# A minibinder against hypoxanthine phosphoribosyltransferase

A phenylalanine on a helix marks the binding site on this hypoxanthine phosphoribosyltransferase from Bacteroidota. Around it lie hydrophobic side chains and strand edges that offer backbone hydrogen bonds to a 69-residue minibinder.

Target sequence: MKKLVTAHDLTFEPFISSSDIAEKITELGKKITEKYKGKRPLFLGILNGSFVFIADLVRACDLECEIAFIRLSSYKGVKSTGKIETIYGFEINLENRHVIVVEDIVDSGRTLNYFMETLTEKKPASVELASLLLKPDALQFPIKIDYLGFEISDKFVVGYGLDYDGLCRNLKGIYQLKETP

Starting binder: MERLREAAREAKRRGKSPMVLYDEGSDEIILFLSKSSSEDSFVAKPKDLELRIFKRSELDEAVEALRRL

Modelled complex:
């Protein structure tokens, strides 16, 4: 029997194991390494939850790279209970950079689509998108995901950086909301 | 939080790549630590990158992690 996780009044069941995530990240890391060899890509993580995925993804890429984070405004359609602030960081310069935007999950794609369009105004050398998760039935915009982990249902998920009210972010796997019959 | 900024600035002066985030929702300090050299960006290689997470009550430990970088 698989262990359930309870947070407040919600119950979550195991969905994608840590070993399955690690295997997929290794696969994606090899693809990125081959394409970006010698290019020193900038991994641009979208706050909040992408920091877990980006850390593991970068460690799976045999590259020298740069990491930065950016917060998309209130246009992001993903429910979040808190915000992650930069206490110490670096200015982001995208001009002539090989940018890989990193998301934890793409659902409607509304805020991300707007951001990807505005990125071209910064004149990067190239832009690709990595996302650990995609909800294909929720997608409303023409988002191309160049490096995709898993397609999932519309159910709410937590773990591996994804939180519910600040809880569950530290789970090593991904859990999905279990509806009570 | 100013102690975290100071420790991170010192790590950058030593040629390292520190990044400090704070999660308001969980009250946690998130450190990206890279031993790779830095000018004006966070630089990482696979073996040099570490992610560390501390409770706000563990501020001293977070500062020490930056100082050891």
């Amino acid at each position: 029997m698989k262990k359930l996780v309870t947070a407040h009044d919600l119950t979550f069941e195991p969905f994608i194991s840590s070993s399955d995530i690690a295997e997929k990240i290794t696969e994606l890391g090899k693809k990125i390494t081959e394409k970006y060899k010698g290019k020193r890509p900038l991994f641009l993580g979208i706050l909040n939850g992408s920091f877990v995925f980006i850390a593991d993804l970068v460690r799976a890429c045999d590259l020298e790279c740069e990491i930065a984070f950016i917060r998309l405004s209130s246009y992001k359609g993903v429910k979040s209970t808190g915000k992650i602030e930069t206490i110490y960081g670096f200015e982001i310069n995208l001009e002539n950079r090989h940018v890989i935007v990193v998301e934890d999950i793409v659902d409607s794609g509304r805020t991300l689509n707007y951001f990807m369009e505005t990125l071209t105004e910064k004149k990067p050398a190239s832009v690709e998108l990595a996302s650990l998760l995609l909800k294909p039935d929720a997608l409303q915009f023409p988002i191309k995901i160049d490096y995709l982990g898993f397609e999932i249902s519309d159910k709410f998920v937590v773990g591996y950086g994804l939180d519910y009210d600040g809880l569950c972010r530290n789970l090593k796997g991904i859990y999905q909301l279990k509806e009570t019959p | 939080m100013e102690r975290l900024r100071e420790a991170a600035r010192e790590a950058k002066r030593r040629g390292k790549s520190p990044m400090v985030l704070y999660d308001e929702g969980s009250d946690e300090i998130i450190l990206f630590l890279s031993k790779s050299s830095s000018e004006d960006s966070f630089v990482a290689k696979p073996k040099d990158l570490e992610l560390r997470i501390f409770k706000r009550s563990e501020l001293d430990e977070a500062v020490e992690a930056l100082r050891r970088l």

All structures and effects on binding described here come from computation, and none has been measured. Edits are always to the binder, and each variant is built on and compared with the incumbent, the best design up to that point.

## 1. Ala44Asn

Ala44, in a binder loop, pairs its backbone with target Cys65. Ala44Asn probably impairs binding severely. The variant has no reliable docked structure, so the cause is uncertain, but a larger, polar side chain may not fit so close to the target strand.

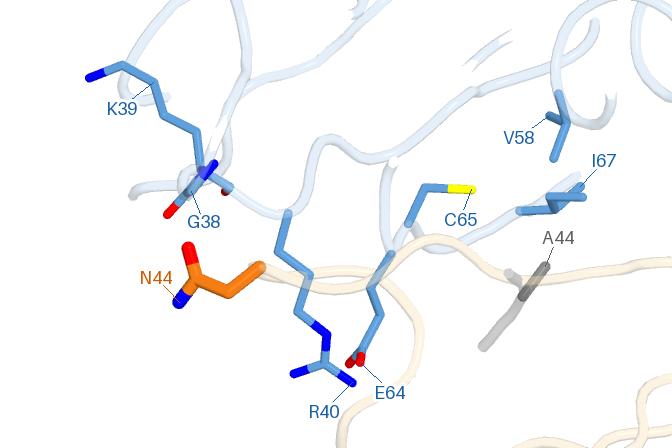
Ala44Asn overlaid on the incumbent's pose near target Arg40, Glu64 and Cys65, with the old side chain gray, the new one orange and target residues blue. Only one of the repeated predictions is pictured each time, with dashes for its possible hydrogen bonds; the description keeps to bonds found in a majority of the models.

## 2. Leu21Ile

Leu21, on the binder's first strand, rests against target Phe69, Ile84 and Thr86. Leu21Ile is likely a major setback. Isoleucine keeps target Phe69 and reaches Phe51 but leaves Ile84 and Thr86. Branching nearer the backbone may give the side chain a poor shape for that target strand.

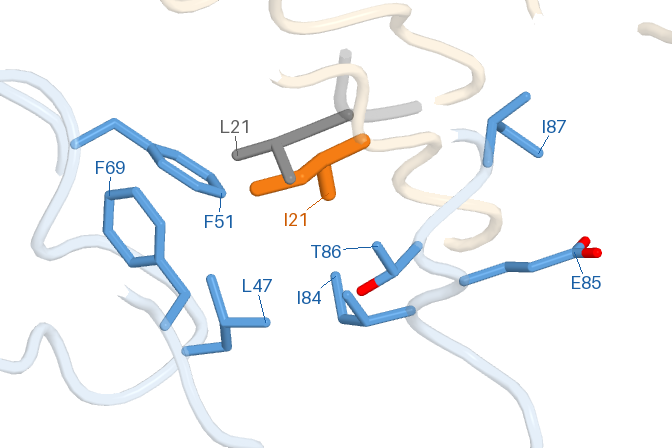
Leu21Ile among target Phe51, Phe69, Ile84 and Thr86.

## 3. Ala8Tyr+Lys12Trp+Leu49Tyr

In the binder's first helix, Ala8 touches target Tyr88 and Lys12 touches target Phe90. Leu49, on its third strand, meets target Val58, Arg59 and Ile67. The sequence containing Ala8Tyr+Lys12Trp+Leu49Tyr is predicted to bind far more loosely. No convincing complex forms in the model. The large rings may crowd the interface, though no single edit can be blamed.

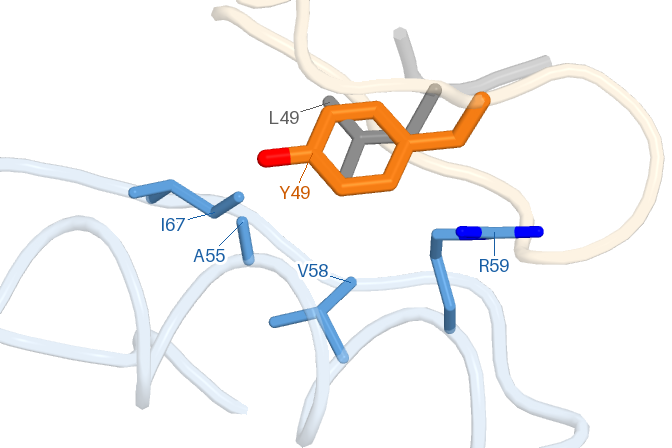
Leu49Tyr beside target Ala55, Val58, Arg59 and Ile67.

## 4. Phe42Gly

Binder loop residue Phe42 lies against target Ile67 and Phe90 and pairs its backbone with the former. For Phe42Gly, the prediction is a large loss in affinity. Glycine only grazes target Arg40, Cys65 and Glu66, the backbone pairing disappears, and binder Ser41 lets go of target Glu66. The ring probably both covers hydrophobic surface and holds the loop in place.

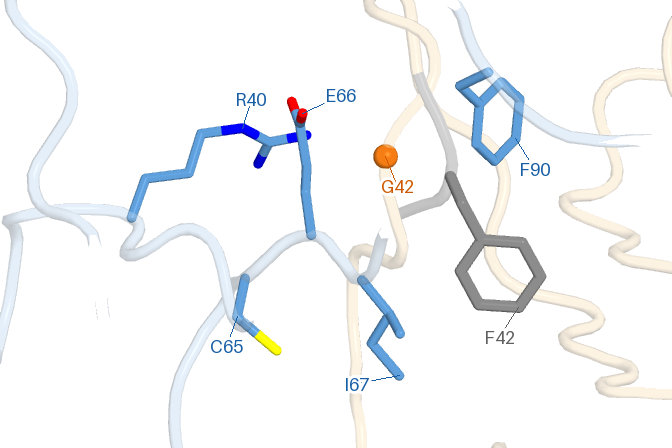
Phe42Gly with target Glu66, Ile67 and Phe90.

## 5. Ala8Ser+Val20Phe+Leu21Arg

Binder Ala8 touches target Tyr88, while first-strand Val20 meets target Ile87 and Tyr88 through both backbone and side chain. Binder Leu21 contacts target Phe69, Ile84 and Thr86. Ala8Ser+Val20Phe+Leu21Arg probably weakens binding greatly. The binder cannot be placed with confidence. A charge in a hydrophobic spot and extra bulk beside the paired strands are both plausible causes.

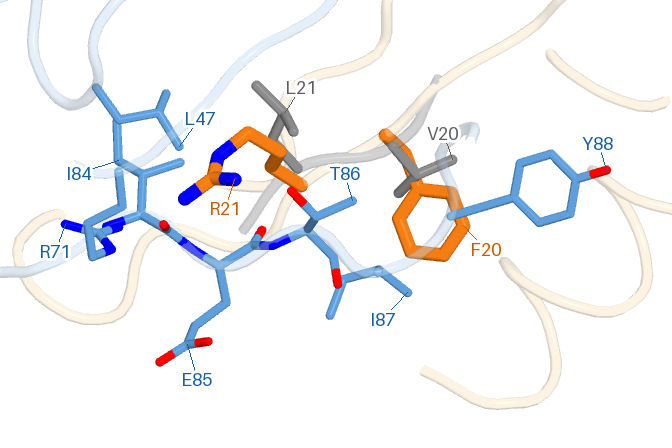
Val20Phe and Leu21Arg overlaid on the incumbent's pose, near target Ile84, Thr86, Ile87 and Tyr88.

## 6. Ser41Ala+Pro46Ser+Glu50Arg

In the binder loop, Ser41 hydrogen-bonds to target Glu66 and Pro46 leans on target Arg59, which the binder's third-strand Glu50 only brushes. Ser41Ala+Pro46Ser+Glu50Arg is likely an improvement, and it becomes the incumbent.

Ala41 still touches target Glu66, without the hydrogen bond. Ser46 reaches target Val58 and hydrogen-bonds to the backbone of target Cys61 and Leu63, while Arg50 puts a like charge near target Arg59. Replacing proline frees a backbone NH and adds a hydroxyl, which may help the loop settle, but no variant isolates that edit.

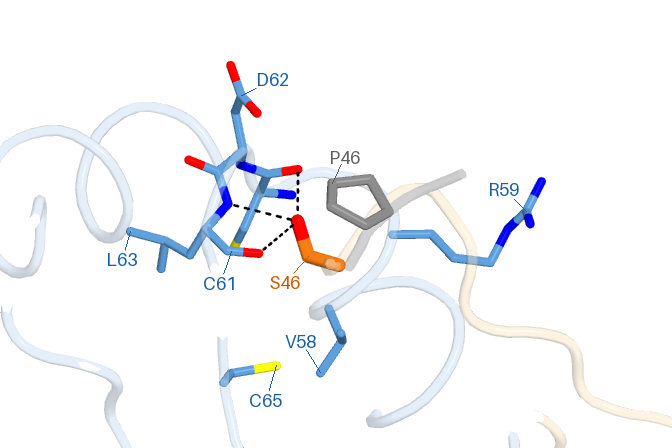
Pro46Ser beside target Val58, Arg59, Cys61 and Leu63.

## 7. Arg5Gln+Ala8Leu+Phe42Ser

From the binder's first helix, Arg5 hydrogen-bonds to the backbone of target Ile87 and Ala8 touches target Tyr88. Binder Phe42 covers target Ile67 and Phe90. The sequence containing Arg5Gln+Ala8Leu+Phe42Ser is expected to bind much more loosely. It has no dependable binding mode. Losing the ring could be enough, as Phe42Gly suggests, although the helix edits may contribute.

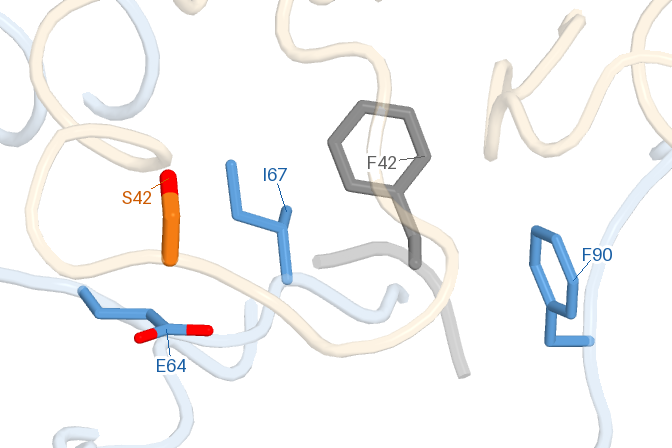
Phe42Ser overlaid on the incumbent's pose, with target Glu64, Ile67 and Phe90.

## 8. Ala8Glu+Leu49Val+Leu51Val

Binder Ala8 sits against target Tyr88. On the binder's third strand, Leu49 and Leu51 together cover target Phe51, Val52, Ala55, Val58 and Ile67. Ala8Glu+Leu49Val+Leu51Val gives a steep loss in computed affinity. The model finds no clear placement. Valines may be too short to reach the target helix, and glutamate may sit badly against the tyrosine ring.

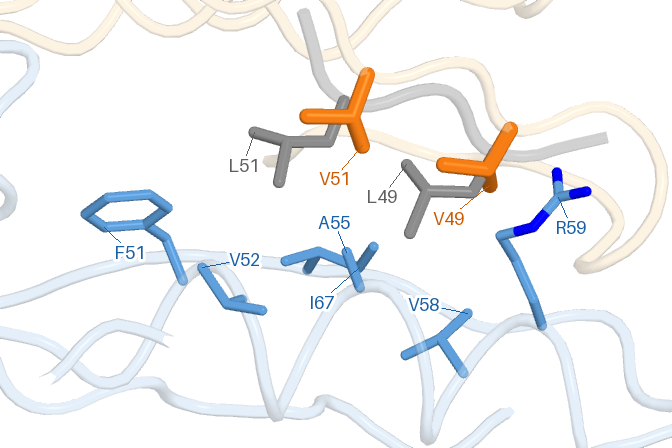
Leu49Val and Leu51Val facing target Phe51, Ala55, Val58 and Ile67.

## 9. Phe32Tyr

Phe32, on the binder's second strand, nestles among target Phe51, Ile54, Ala55 and Phe69. Phe32Tyr probably impairs binding. Tyrosine keeps those neighbors and adds a hydrogen bond to the backbone of target Phe51. That bond may not repay the cost of stripping water from a hydroxyl in a hydrophobic pocket.

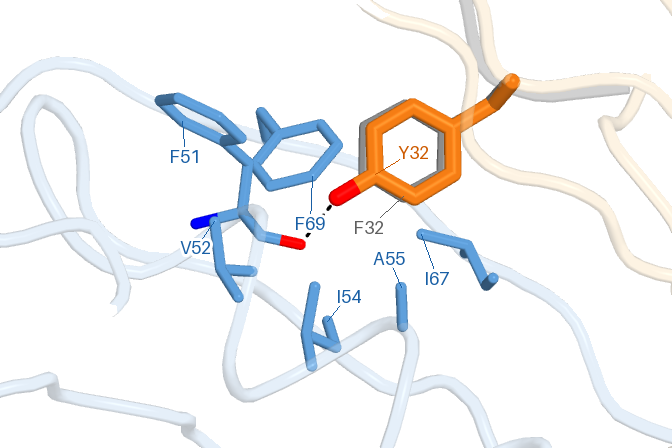
Phe32Tyr among target Phe51, Ile54, Ala55 and Phe69.

## 10. Met19Phe

Met19, on the binder's first strand, touches target Phe69. Met19Phe is likely a serious setback. The ring keeps that contact and adds target Ala68, Thr86 and Gly89, so its contacts do not explain the result. A rigid ring may strain a space that flexible methionine fits.

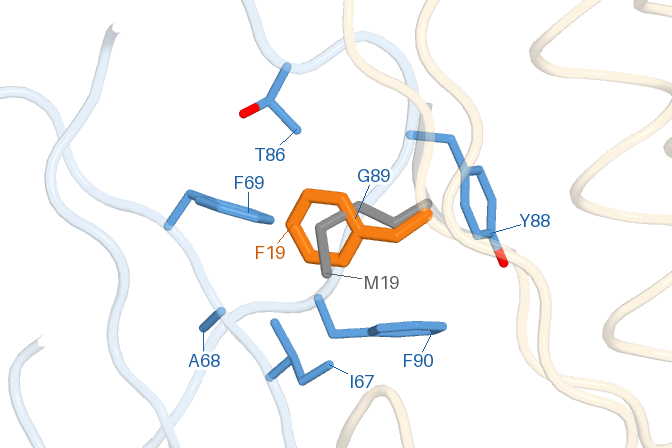
Met19Phe near target Ala68, Phe69, Thr86 and Gly89.

## 11. Arg50Gln

Binder Arg50 holds its positive charge near target Arg59. The sequence containing Arg50Gln is predicted to bind about as tightly, and the incumbent keeps arginine. Glutamine removes the like-charge pairing and scarcely reaches target Arg59, which suggests that this peripheral position matters little.

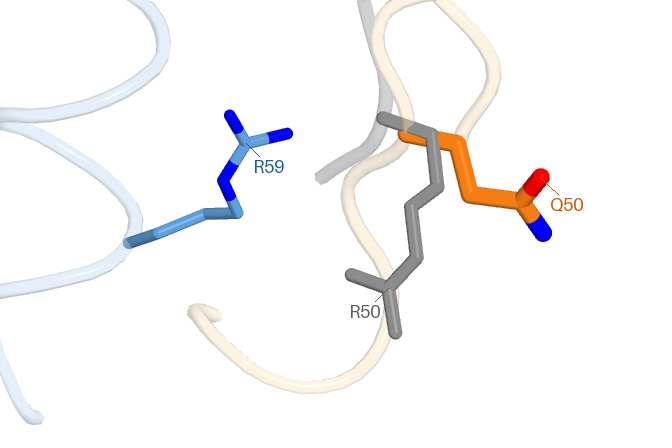
Arg50Gln beside target Arg59.

## 12. Val20Ile+Ser26Asp+Arg50Met

Binder Val20 pairs with target Ile87 and Tyr88, binder loop residue Ser26 hydrogen-bonds to target Arg169, and binder Arg50 lies near target Arg59. For Val20Ile+Ser26Asp+Arg50Met, modelled affinity falls sharply.

Ile20 keeps valine's contacts, Asp26 forms a salt bridge with target Arg169, and Met50 makes no lasting contact. Meanwhile, binder Glu28 loses its own bridge to that arginine and binder Phe32 leaves target Ala55. Crowding at the strand or competition between the acids could be responsible, but the contacts do not settle it.

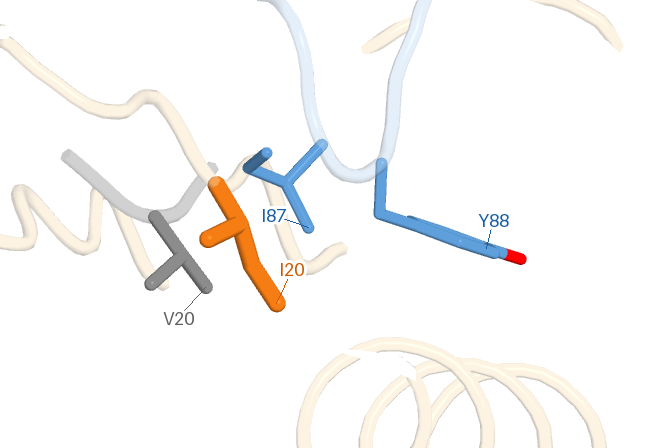
Val20Ile against target Ile87 and Tyr88.

## 13. Phe32Gly

Binder Phe32 fills the space between target Phe51, Ile54, Ala55 and Phe69. Phe32Gly probably damages binding badly. No credible complex is predicted. Glycine presumably empties the pocket and loosens the strand. Together with Phe32Tyr, this points to a need for nonpolar bulk here.

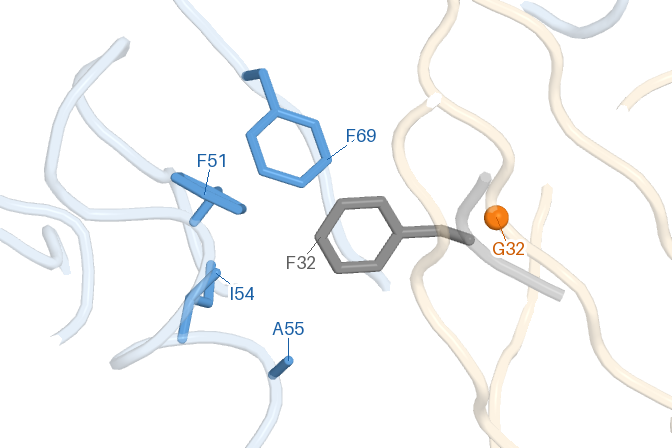
Phe32Gly with target Phe51, Ile54, Ala55 and Phe69.

## 14. Glu28Met

Glu28, on the binder's second strand, forms a salt bridge with target Arg169. Glu28Met is likely an improvement and is carried forward in the new incumbent. Methionine lies against the same arginine. The bridge comes and goes among earlier variants, so it may be worth less than nonpolar contact. Binder Lys45 also regains target Glu64, and binder Ser46 shifts from target Val58 and Cys61 to Arg59, so the effect may not be purely local.

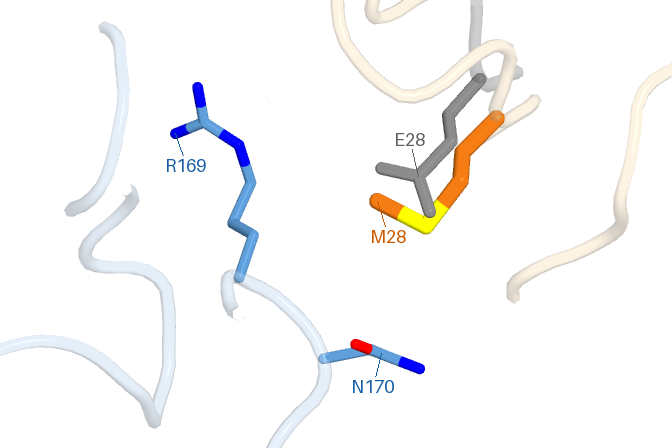
Glu28Met beside target Arg169 and Asn170.

## 15. Ile30Phe

Ile30, on the binder's second strand, rests on target Phe51. The sequence containing Ile30Phe is expected to bind more loosely. The new ring still touches target Phe51, but binder Leu51 no longer does. The larger side chain may displace its neighbor from their shared partner.

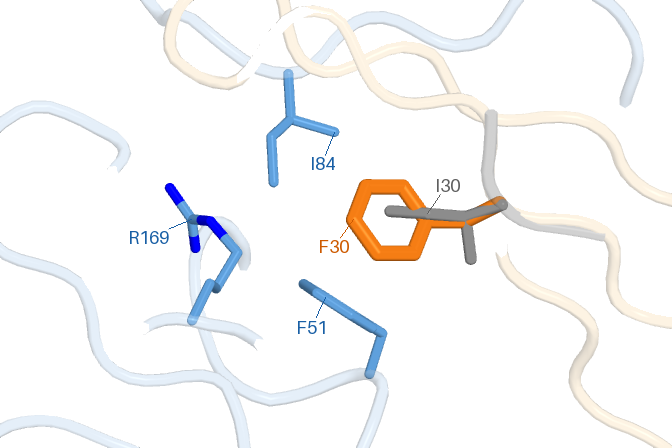
Ile30Phe with target Phe51, Ile84 and Arg169.

## 16. Arg9Lys+Ala41Gly+Ala44Ile

Arg9, in the binder's first helix, lies on target Tyr88. In the binder loop, Ala41 touches target Glu66 and Ala44 pairs with target Cys65. Arg9Lys+Ala41Gly+Ala44Ile brings a large predicted loss in affinity.

Lys9 keeps the tyrosine contact, Gly41 has no stable partner, and Ile44 keeps its pairing while pressing against target Cys65 and Ile67. Binder Phe42 loses both its backbone bond and its packing with target Ile67. Isoleucine's bulk or glycine's flexibility may unseat the loop.

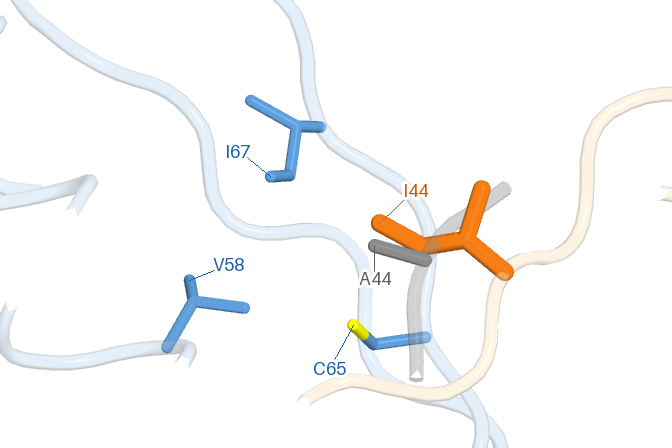
Ala44Ile near target Val58, Cys65 and Ile67.

## What this target wants from a binder

The best design overall is Glu28Met+Ser41Ala+Pro46Ser+Glu50Arg, from variants 6 and 14. It is predicted to bind better than the start, and its interface is modelled with confidence.

Final binder: MERLREAAREAKRRGKSPMVLYDEGSDMIILFLSKSSSEDAFVAKSKDLRLRIFKRSELDEAVEALRRL

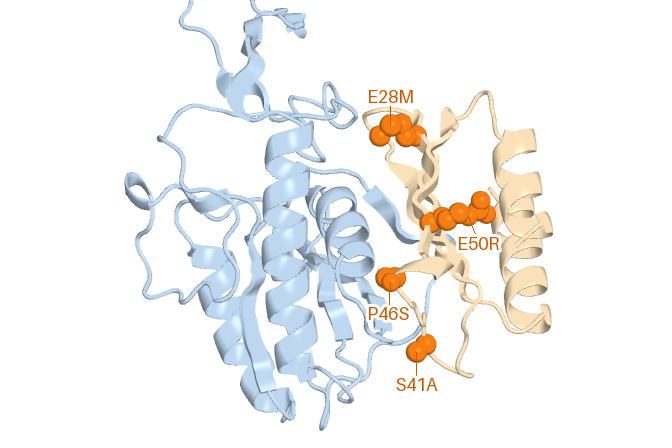
The final complex, with the target pale blue, the binder pale orange and side chains that differ from the start as orange spheres.

The predictions favor a binder that pairs its backbone with two stretches of the target. Binder Val20, Tyr22 and Glu24 run along target Lys83 to Tyr88, while binder Phe42 and Ala44 meet target Ile67 and Cys65.

They also favor closely fitted hydrophobic side chains on the binder: phenylalanine at 32 and 42, leucine at 21, methionine at 19 and isoleucine at 30, with a small alanine at 44. Alanine at 8, valine at 20 and leucine at 49 and 51 look worth keeping, though that evidence comes only from combined edits. Predicted gains lie at the rim, with methionine at 28 and the combination of alanine at 41, serine at 46 and arginine at 50, where glutamine does about as well.

The predictions disfavor removing either phenylalanine ring, adding polar groups to the hydrophobic center, and enlarging side chains that already fit, even when the edit adds a contact or a hydrogen bond.